# Redesigning a minibinder, one variant at a time

The target was phospholysine phosphohistidine inorganic pyrophosphate phosphatase from Oceanospirillales.

Target sequence: MHLKAVCLDLSGVLYQGPRLLPDARESIAQLRRAGLPLRFVTNTSQRSRHQILVDLETLGLAVEPEELFTAPQAAHQWLKQHGYRPLCLIHPNLKKEFSGLPQQAPNAVLMGDAGKGFTYAHLDQAFRLLHDGAPLVAMGDNRYYQLDDGLHLDAGPFVRALEYAADCQAIITGKPSATFFQQVITSLECDAGEVLMVGDDAASDVQGALNAGLQGALVKTGKYRPGDETRIDGHYWLEDGIAAVVRRVLA

Starting minibinder: LRMSEESRELLRKILERIADVLRRMAAGGGEDPEELVQQLIRVLKIFYYFLEDVREEFERQRRAAQ

Here is the predicted structure of the unmutated complex.
């Protein structure tokens, strides 16, 4: 199998919280020394692209700005490409990332982790646009997330509520969507089958990549649980962590 | 005109990264000098894009004041 590029998930593959996972820096360095282009991907919709890049520098990961692909970035590209003006229900940290799109007289709904911005009034306004035929664009549809004070709702429940109310399906711009992976592939100037996606999520990372024509590697770090791999349809790699993946790539 | 609190916090983090790389370059420790230069270039790219965002932030404030 000949690989020309490697696509790496961030959390659960390279680091967990504020701490690098074992051999993350050396693994990246080995791939770069082998001449393999790298791309770094994340579904987070709570931090801007610049915030993520600064966090990566602080962790000591050598990631170029052009190598980072995020769910918000994919949503921005999709909306711009199709000429939409979004009503934005998004995290305050992302407002700057969408300020370059016209938003008056909206004809699409953009949804991310808006938190307290998920008011009845905002959801009702979004519903009316969707009922009239506007697309629903969601950066992700996770159910909840963990903070220091416990579990909190993510965007998924609200996406599902609007899908139900308007009898529509959201276009997901983050993983596992084909849209997301296609944008990454386009930046690489190689075929999808020549790219290995490495992640800790069987559905979002590995199955999503396989469905988009990439190769997929599941690591047993991060959110992996034994047996997750049995849900993957297709050929995949299963490795203990990023170092093992890199050893196999370079073998 | 004012930078948002979020922009000020991000600026502080960027400055810390720049200062750290510069101190390590000046110290001449066992690190590869080419890698240190690449780190600095990367942080300066982030800083450049940050400044563009701040400029847009000021433009929005200027229009809101009209």
């Amino acid at each position: 199998m000949h690989l020309k590029a490697v696509c790496l998930d961030l959390s659960g593959v390279l680091y967990q919280g504020p701490r690098l996972l074992p051999d993350a820096r050396e693994s990246i360095a080995q791939l770069r020394r082998a001449g393999l282009p790298l791309r770094f991907v994340t579904n987070t919709s709570q931090r801007s692209r610049h915030q993520i890049l600064v966090d990566l520098e602080t962790l000591g990961l050598a990631v170029e700005p052009e190598e980072l692909f995020t769910a918000p970035q994919a949503a921005h590209q999709w909306l711009k490409q199709h000429g939409y003006r979004p009503l934005c229900l998004i995290h305050p940290n992302l407002k700057k990332e969408f300020s370059g799109l016209p938003q008056q007289a909206p004809n699409a709904v953009l949804m991310g982790d808006a938190g307290k911005g998920f008011t009845y009034a905002h959801l009702d306004q979004a519903f009316r646009l969707l009922h009239d035929g506007a697309p629903l664009v969601a950066m992700g549809d996770n159910r909840y997330y963990q903070l220091d004070d416990g579990l909190h709702l993510d965007a998924g429940p609200f996406v599902r509520a609007l899908e139900y109310a308007a009898d529509c399906q959201a276009i997901i711009t983050g993983k596992p969507s084909a849209t997301f992976f296609q944008q990454v592939i386009t930046s690489l100037e190689c075929d999808a089958g020549e790219v290995l996606m490495v992640g800790d999520d069987a559905a979002s990372d590995v199955q999503g990549a396989l469905n988009a024509g990439l190769q997929g590697a599941l690591v047993k770090t991060g959110k992996y649980r034994p047996g997750d791999e049995t849900r993957i349809d297709g050929h995949y790699w299963l490795e203990d962590g990023i170092a093992a993946v890199v050893r196999r790539v370079l073998a | 005109l004012r930078m948002s609190e979020e922009s000020r916090e991000l600026l502080r983090k960027i400055l810390e990264r720049i200062a750290d790389v510069l101190r390590r370059m000046a110290a001449g420790g066992g690190e590869d000098p080419e890698e240190l230069v690449q780190q600095l270039i990367r942080v300066l790219k982030i800083f450049y894009y940050f400044l563009e965002d701040v400029r847009e932030e000021f433009e929005r404030q200027r229009r809101a004041a009209q």

All structures and changes in binding described here were predicted by computer, not measured.

## 1. E57F

Let's begin on the binder's second helix, where E57F ranked about level with the starting design. The glutamate had only grazed target K96, whereas phenylalanine lay against both K96 and S99. Binder R60 also gained hydrogen bonds to the target backbone, while binder R42 lost touch with target V63. The added contacts brought no net benefit, so the starting design remained the running best.

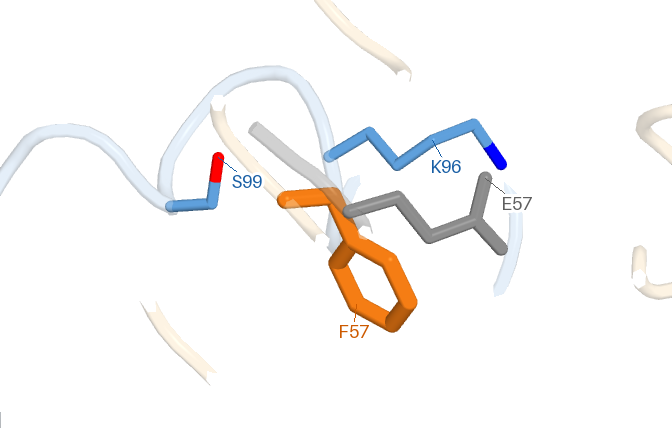
E57F beside target K96 and S99, with the old side chain gray, the new one orange and target residues blue. Throughout, dashed lines are the polar contacts of just the one model drawn; some don't hold up in repeat predictions, and the text doesn't count them.

## 2. V43H

V43H, on the same helix, was expected to be a weaker binder. Valine had rested against target E57, and the variant could not be placed reliably. Perhaps the larger, more polar histidine fitted that spot poorly.

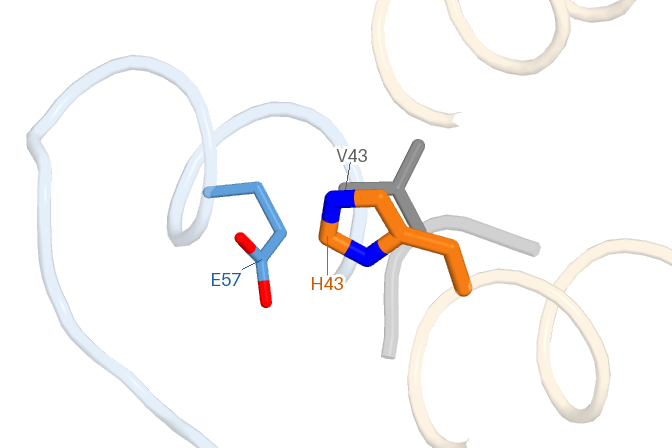
V43H near target E57.

## 3. I14V+R17G+I46Y

The combination I14V+R17G+I46Y, spanning both helices, ranked far lower. The original residues had touched target V54, T58 and L53, respectively, and no dependable pose emerged without them. Two side chains shrank, one grew, and glycine tends to loosen helices, but we can't separate those effects.

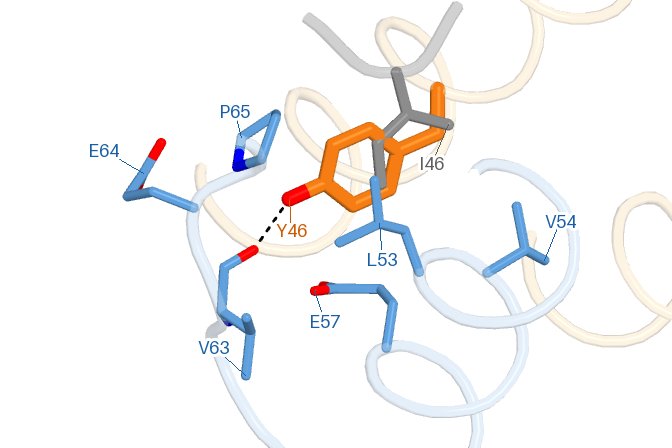
I46Y among target L53, V54, E57, V63, E64 and P65.

## 4. S4L

In a binder loop, S4L left the ranking essentially unchanged and was not kept. Neither serine nor leucine touched the target consistently, so the added hydrophobic surface apparently found no partner.

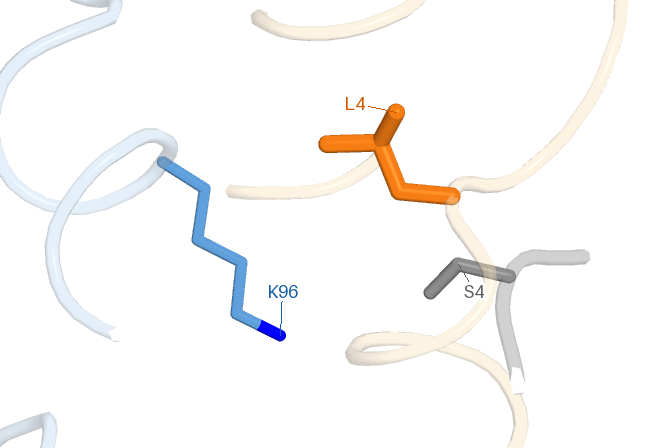
S4L with target K96.

## 5. I14F

I14F, on the first helix, was predicted to stabilize the complex and became the running best. Isoleucine had contacted target V54, and phenylalanine reached T58 as well. The binder shifted, bringing its L10 and K13 against target T58 and its I46 against V54, while giving up contacts with target H50, Q51 and K96. The broad ring plausibly covered the methyl groups of this valine and threonine more fully.

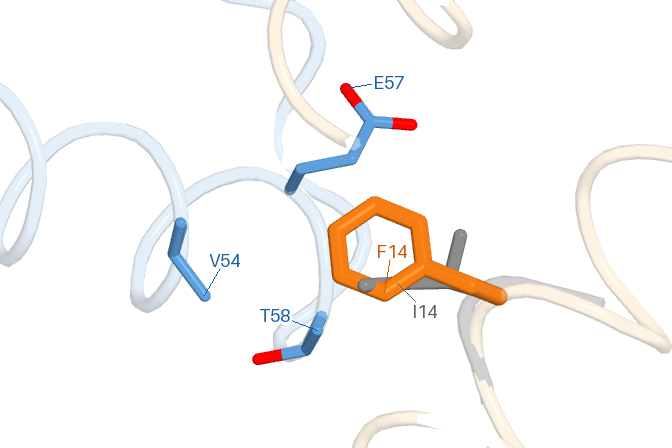
I14F beside target V54, E57 and T58.

## 6. R42A

Back on the second helix, R42A was expected to be a much weaker binder. Arginine had formed a salt bridge with target E57 and leaned on A62 and E64. Alanine offers neither the charge nor the reach, which may explain why no convincing arrangement was found.

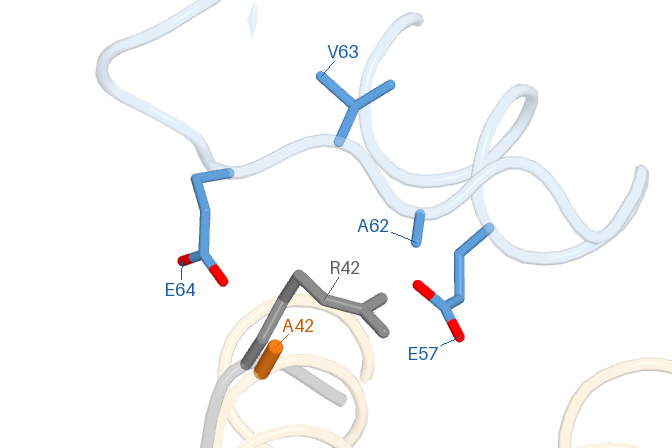
R42A facing target E57, A62, V63 and E64.

## 7. D53Y

Farther along that helix, D53Y ranked about the same as the running best. Aspartate and tyrosine each just brushed target Q51, suggesting that little depended on this side chain in that pose. The aspartate stayed.

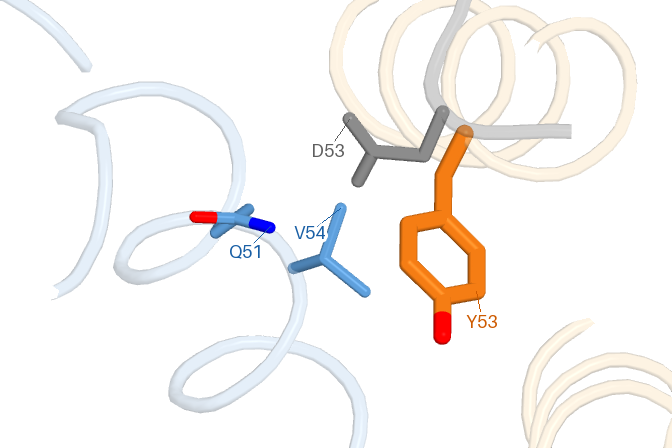
D53Y near target Q51 and V54.

## 8. I46L

What about exchanging one isomer for another? I46L was predicted to destabilize the complex greatly. Isoleucine had nestled against target L53, V54 and E57, but the leucine variant had no trustworthy pose. Since both are hydrophobic and equal in size, the likely issue was shape: leucine branches one carbon farther from the backbone.

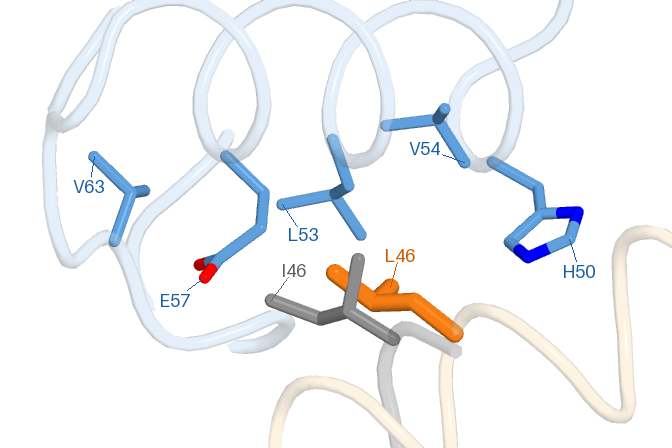
I46L among target H50, L53, V54, E57 and V63.

## 9. R42Q

R42Q ranked lower than the running best. In a shifted pose, glutamine touched target E57 and A62 and hydrogen-bonded to the backbone of V63, but the salt bridge was gone. Compare that with alanine: a long polar side chain seemed to do part of arginine's job, with the positive charge probably supplying something more.

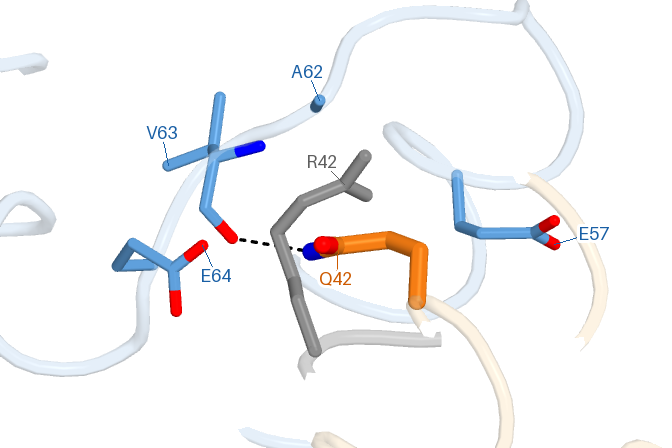
R42Q facing target E57, A62, V63 and E64.

## 10. K13L

With K13L on the first helix, the design was expected to be a weaker binder. Lysine had lain against target T58, which leucine hardly reached. Binder L10 and F14 also lost T58, and binder E52 lost a hydrogen bond to target H50. Lysine's length or charge may have suited this edge better, and it was retained.

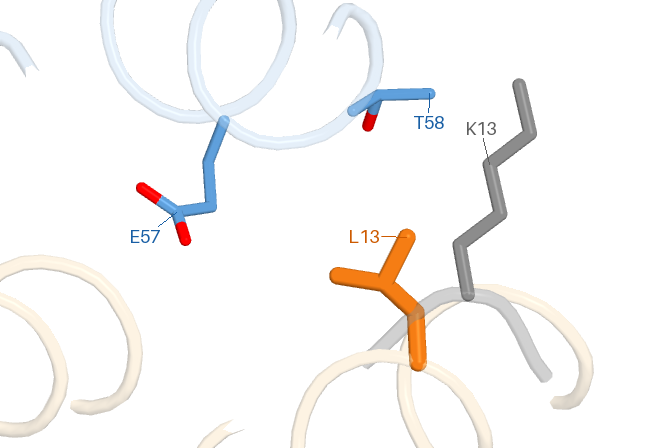
K13L near target E57 and T58.

## 11. I46M

I46M ranked higher and joined I14F in the running best. Where isoleucine had touched target L53, V54 and E57, methionine spanned L53 and P65. The binder shifted again, losing several contacts with target T58, while its E6 reached target S48 and N93 and its S7 regained a hydrogen bond to target K96. Recall leucine at this position: an unbranched, flexible chain may have settled where leucine's forked end could not.

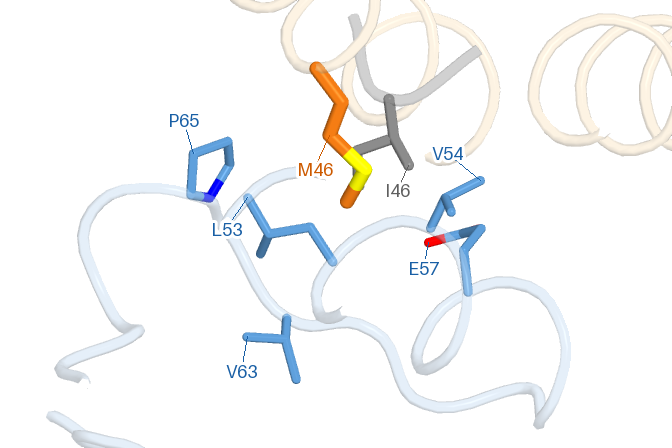
I46M among target L53, V54, E57, V63 and P65.

## 12. F14I+I41E+R42Y

Together, F14I+I41E+R42Y were predicted to destabilize the complex severely. The binder adopted a different pose, with its Y42 against target G17, P18 and D55 and the salt bridge to target E57 gone. Binder position 14 lost target V54, while position 41 had no lasting contact before or after. Losing the arginine is a reasonable suspect given the earlier variants, though this one did not isolate it.

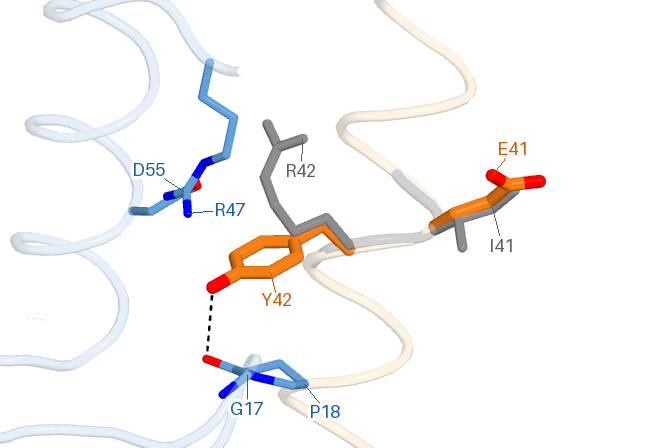
R42Y and I41E with target G17, P18, R47 and D55.

## 13. E56I

E56I, late in the second helix, ranked far lower and was dropped. Glutamate had made no consistent contact, and isoleucine only skimmed target S99 and G100. Elsewhere, binder L10 gained target V54 and binder R17 lost target T58. These small differences don't explain so large a fall.

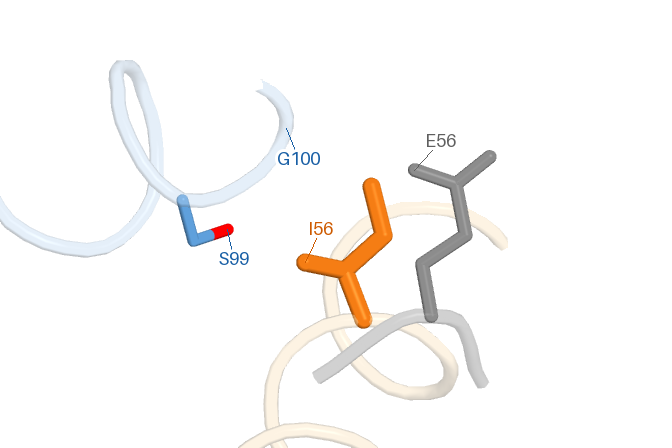
E56I near target S99 and G100.

## 14. R8Q

On the first helix, R8Q made no appreciable difference to the ranking. Neither side chain engaged the target steadily, consistent with a position outside the interface, and the running best stood.

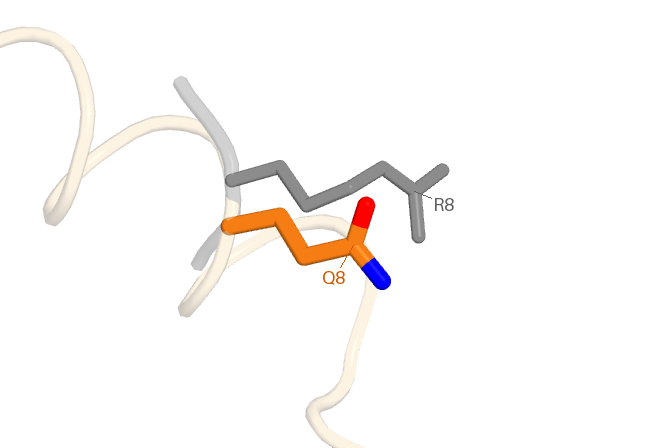
R8Q, with no target residue close enough to be drawn.

## 15. S7D

One position earlier, S7D was expected to give a stronger binder and was carried forward. Serine's hydrogen bond to target K96 became a salt bridge, with no other contacts changing. The natural reading is that aspartate kept a short side chain's reach while adding attraction to the lysine's positive charge.

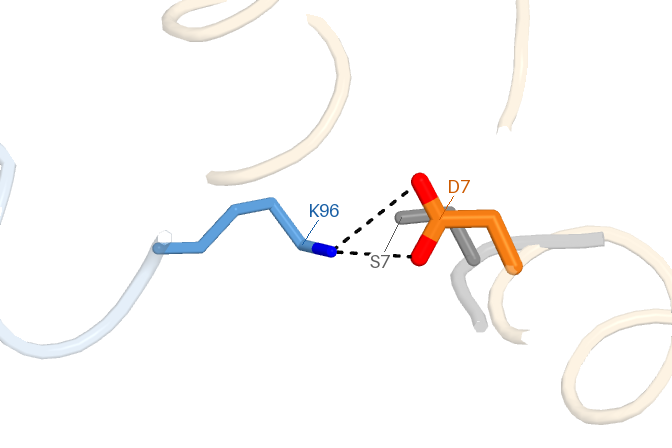
S7D beside target K96.

## 16. E5P+R17L+E56I

E5P+R17L+E56I was predicted to stabilize the complex and became the running best. Position 5, at the start of the binder's first helix, had no steady target contact either way. Binder R17 had touched target E57 and hydrogen-bonded to T58, whereas leucine settled against V54 and E57. Binder I56 now rested on target S99, binder E57 hydrogen-bonded to that same serine, and binder L10 gained target V54.

Notice that E56I alone had ranked far lower, on a design that also lacked S7D. Its effect may have depended on context, or the other replacements may have outweighed it. More hydrophobic cover over target V54 is a plausible contribution, but no single replacement can take the credit.

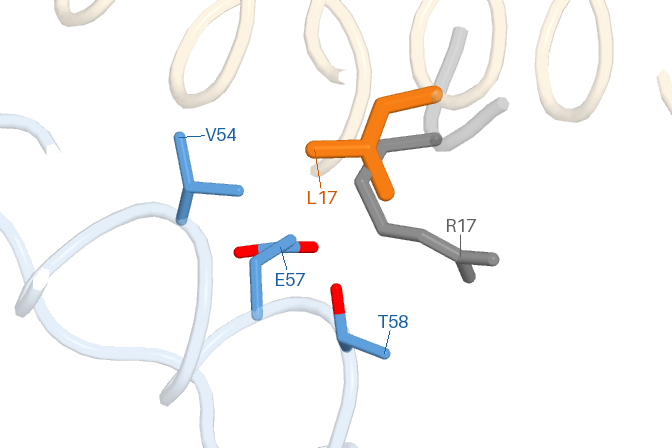
R17L beside target V54, E57 and T58.

## What this target wants from a binder

The best design overall carried E5P+S7D+I14F+R17L+I46M+E56I. It ranked far higher than the start, and its interface was predicted with confidence.

Final sequence: LRMSPEDRELLRKFLELIADVLRRMAAGGGEDPEELVQQLIRVLKMFYYFLEDVRIEFERQRRAAQ

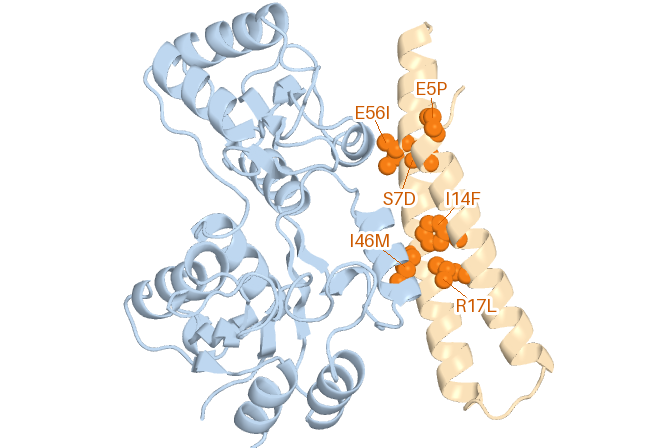
The final complex, with the target pale blue, the binder pale orange and side chains that differ from the start as orange spheres.

So what should we take away? First, the predictions favored a hydrophobic center of the right shape. Binder L10, F14 and L17 gathered around target V54, with phenylalanine preferred over isoleucine at position 14. At binder position 46, facing target L53 and P65, flexible methionine did best.

Second, they favored complementary charges around that center. Binder R42 paired with target E57, and every variant that removed it ranked lower. Binder D7 paired with target K96 and outranked serine. The final model also had salt bridges from binder K13 to target D55 and from binder K45 to target E64 and E66, although position 45 was never varied.

Finally, the predictions argued against leucine at binder position 13 or 46, histidine at 43 and, as a lone replacement, isoleucine at 56. Larger side chains at 4, 53 and 57 bought nothing. What they favored was a well-fitted nonpolar side chain in the center, and a matching charge opposite the target's own.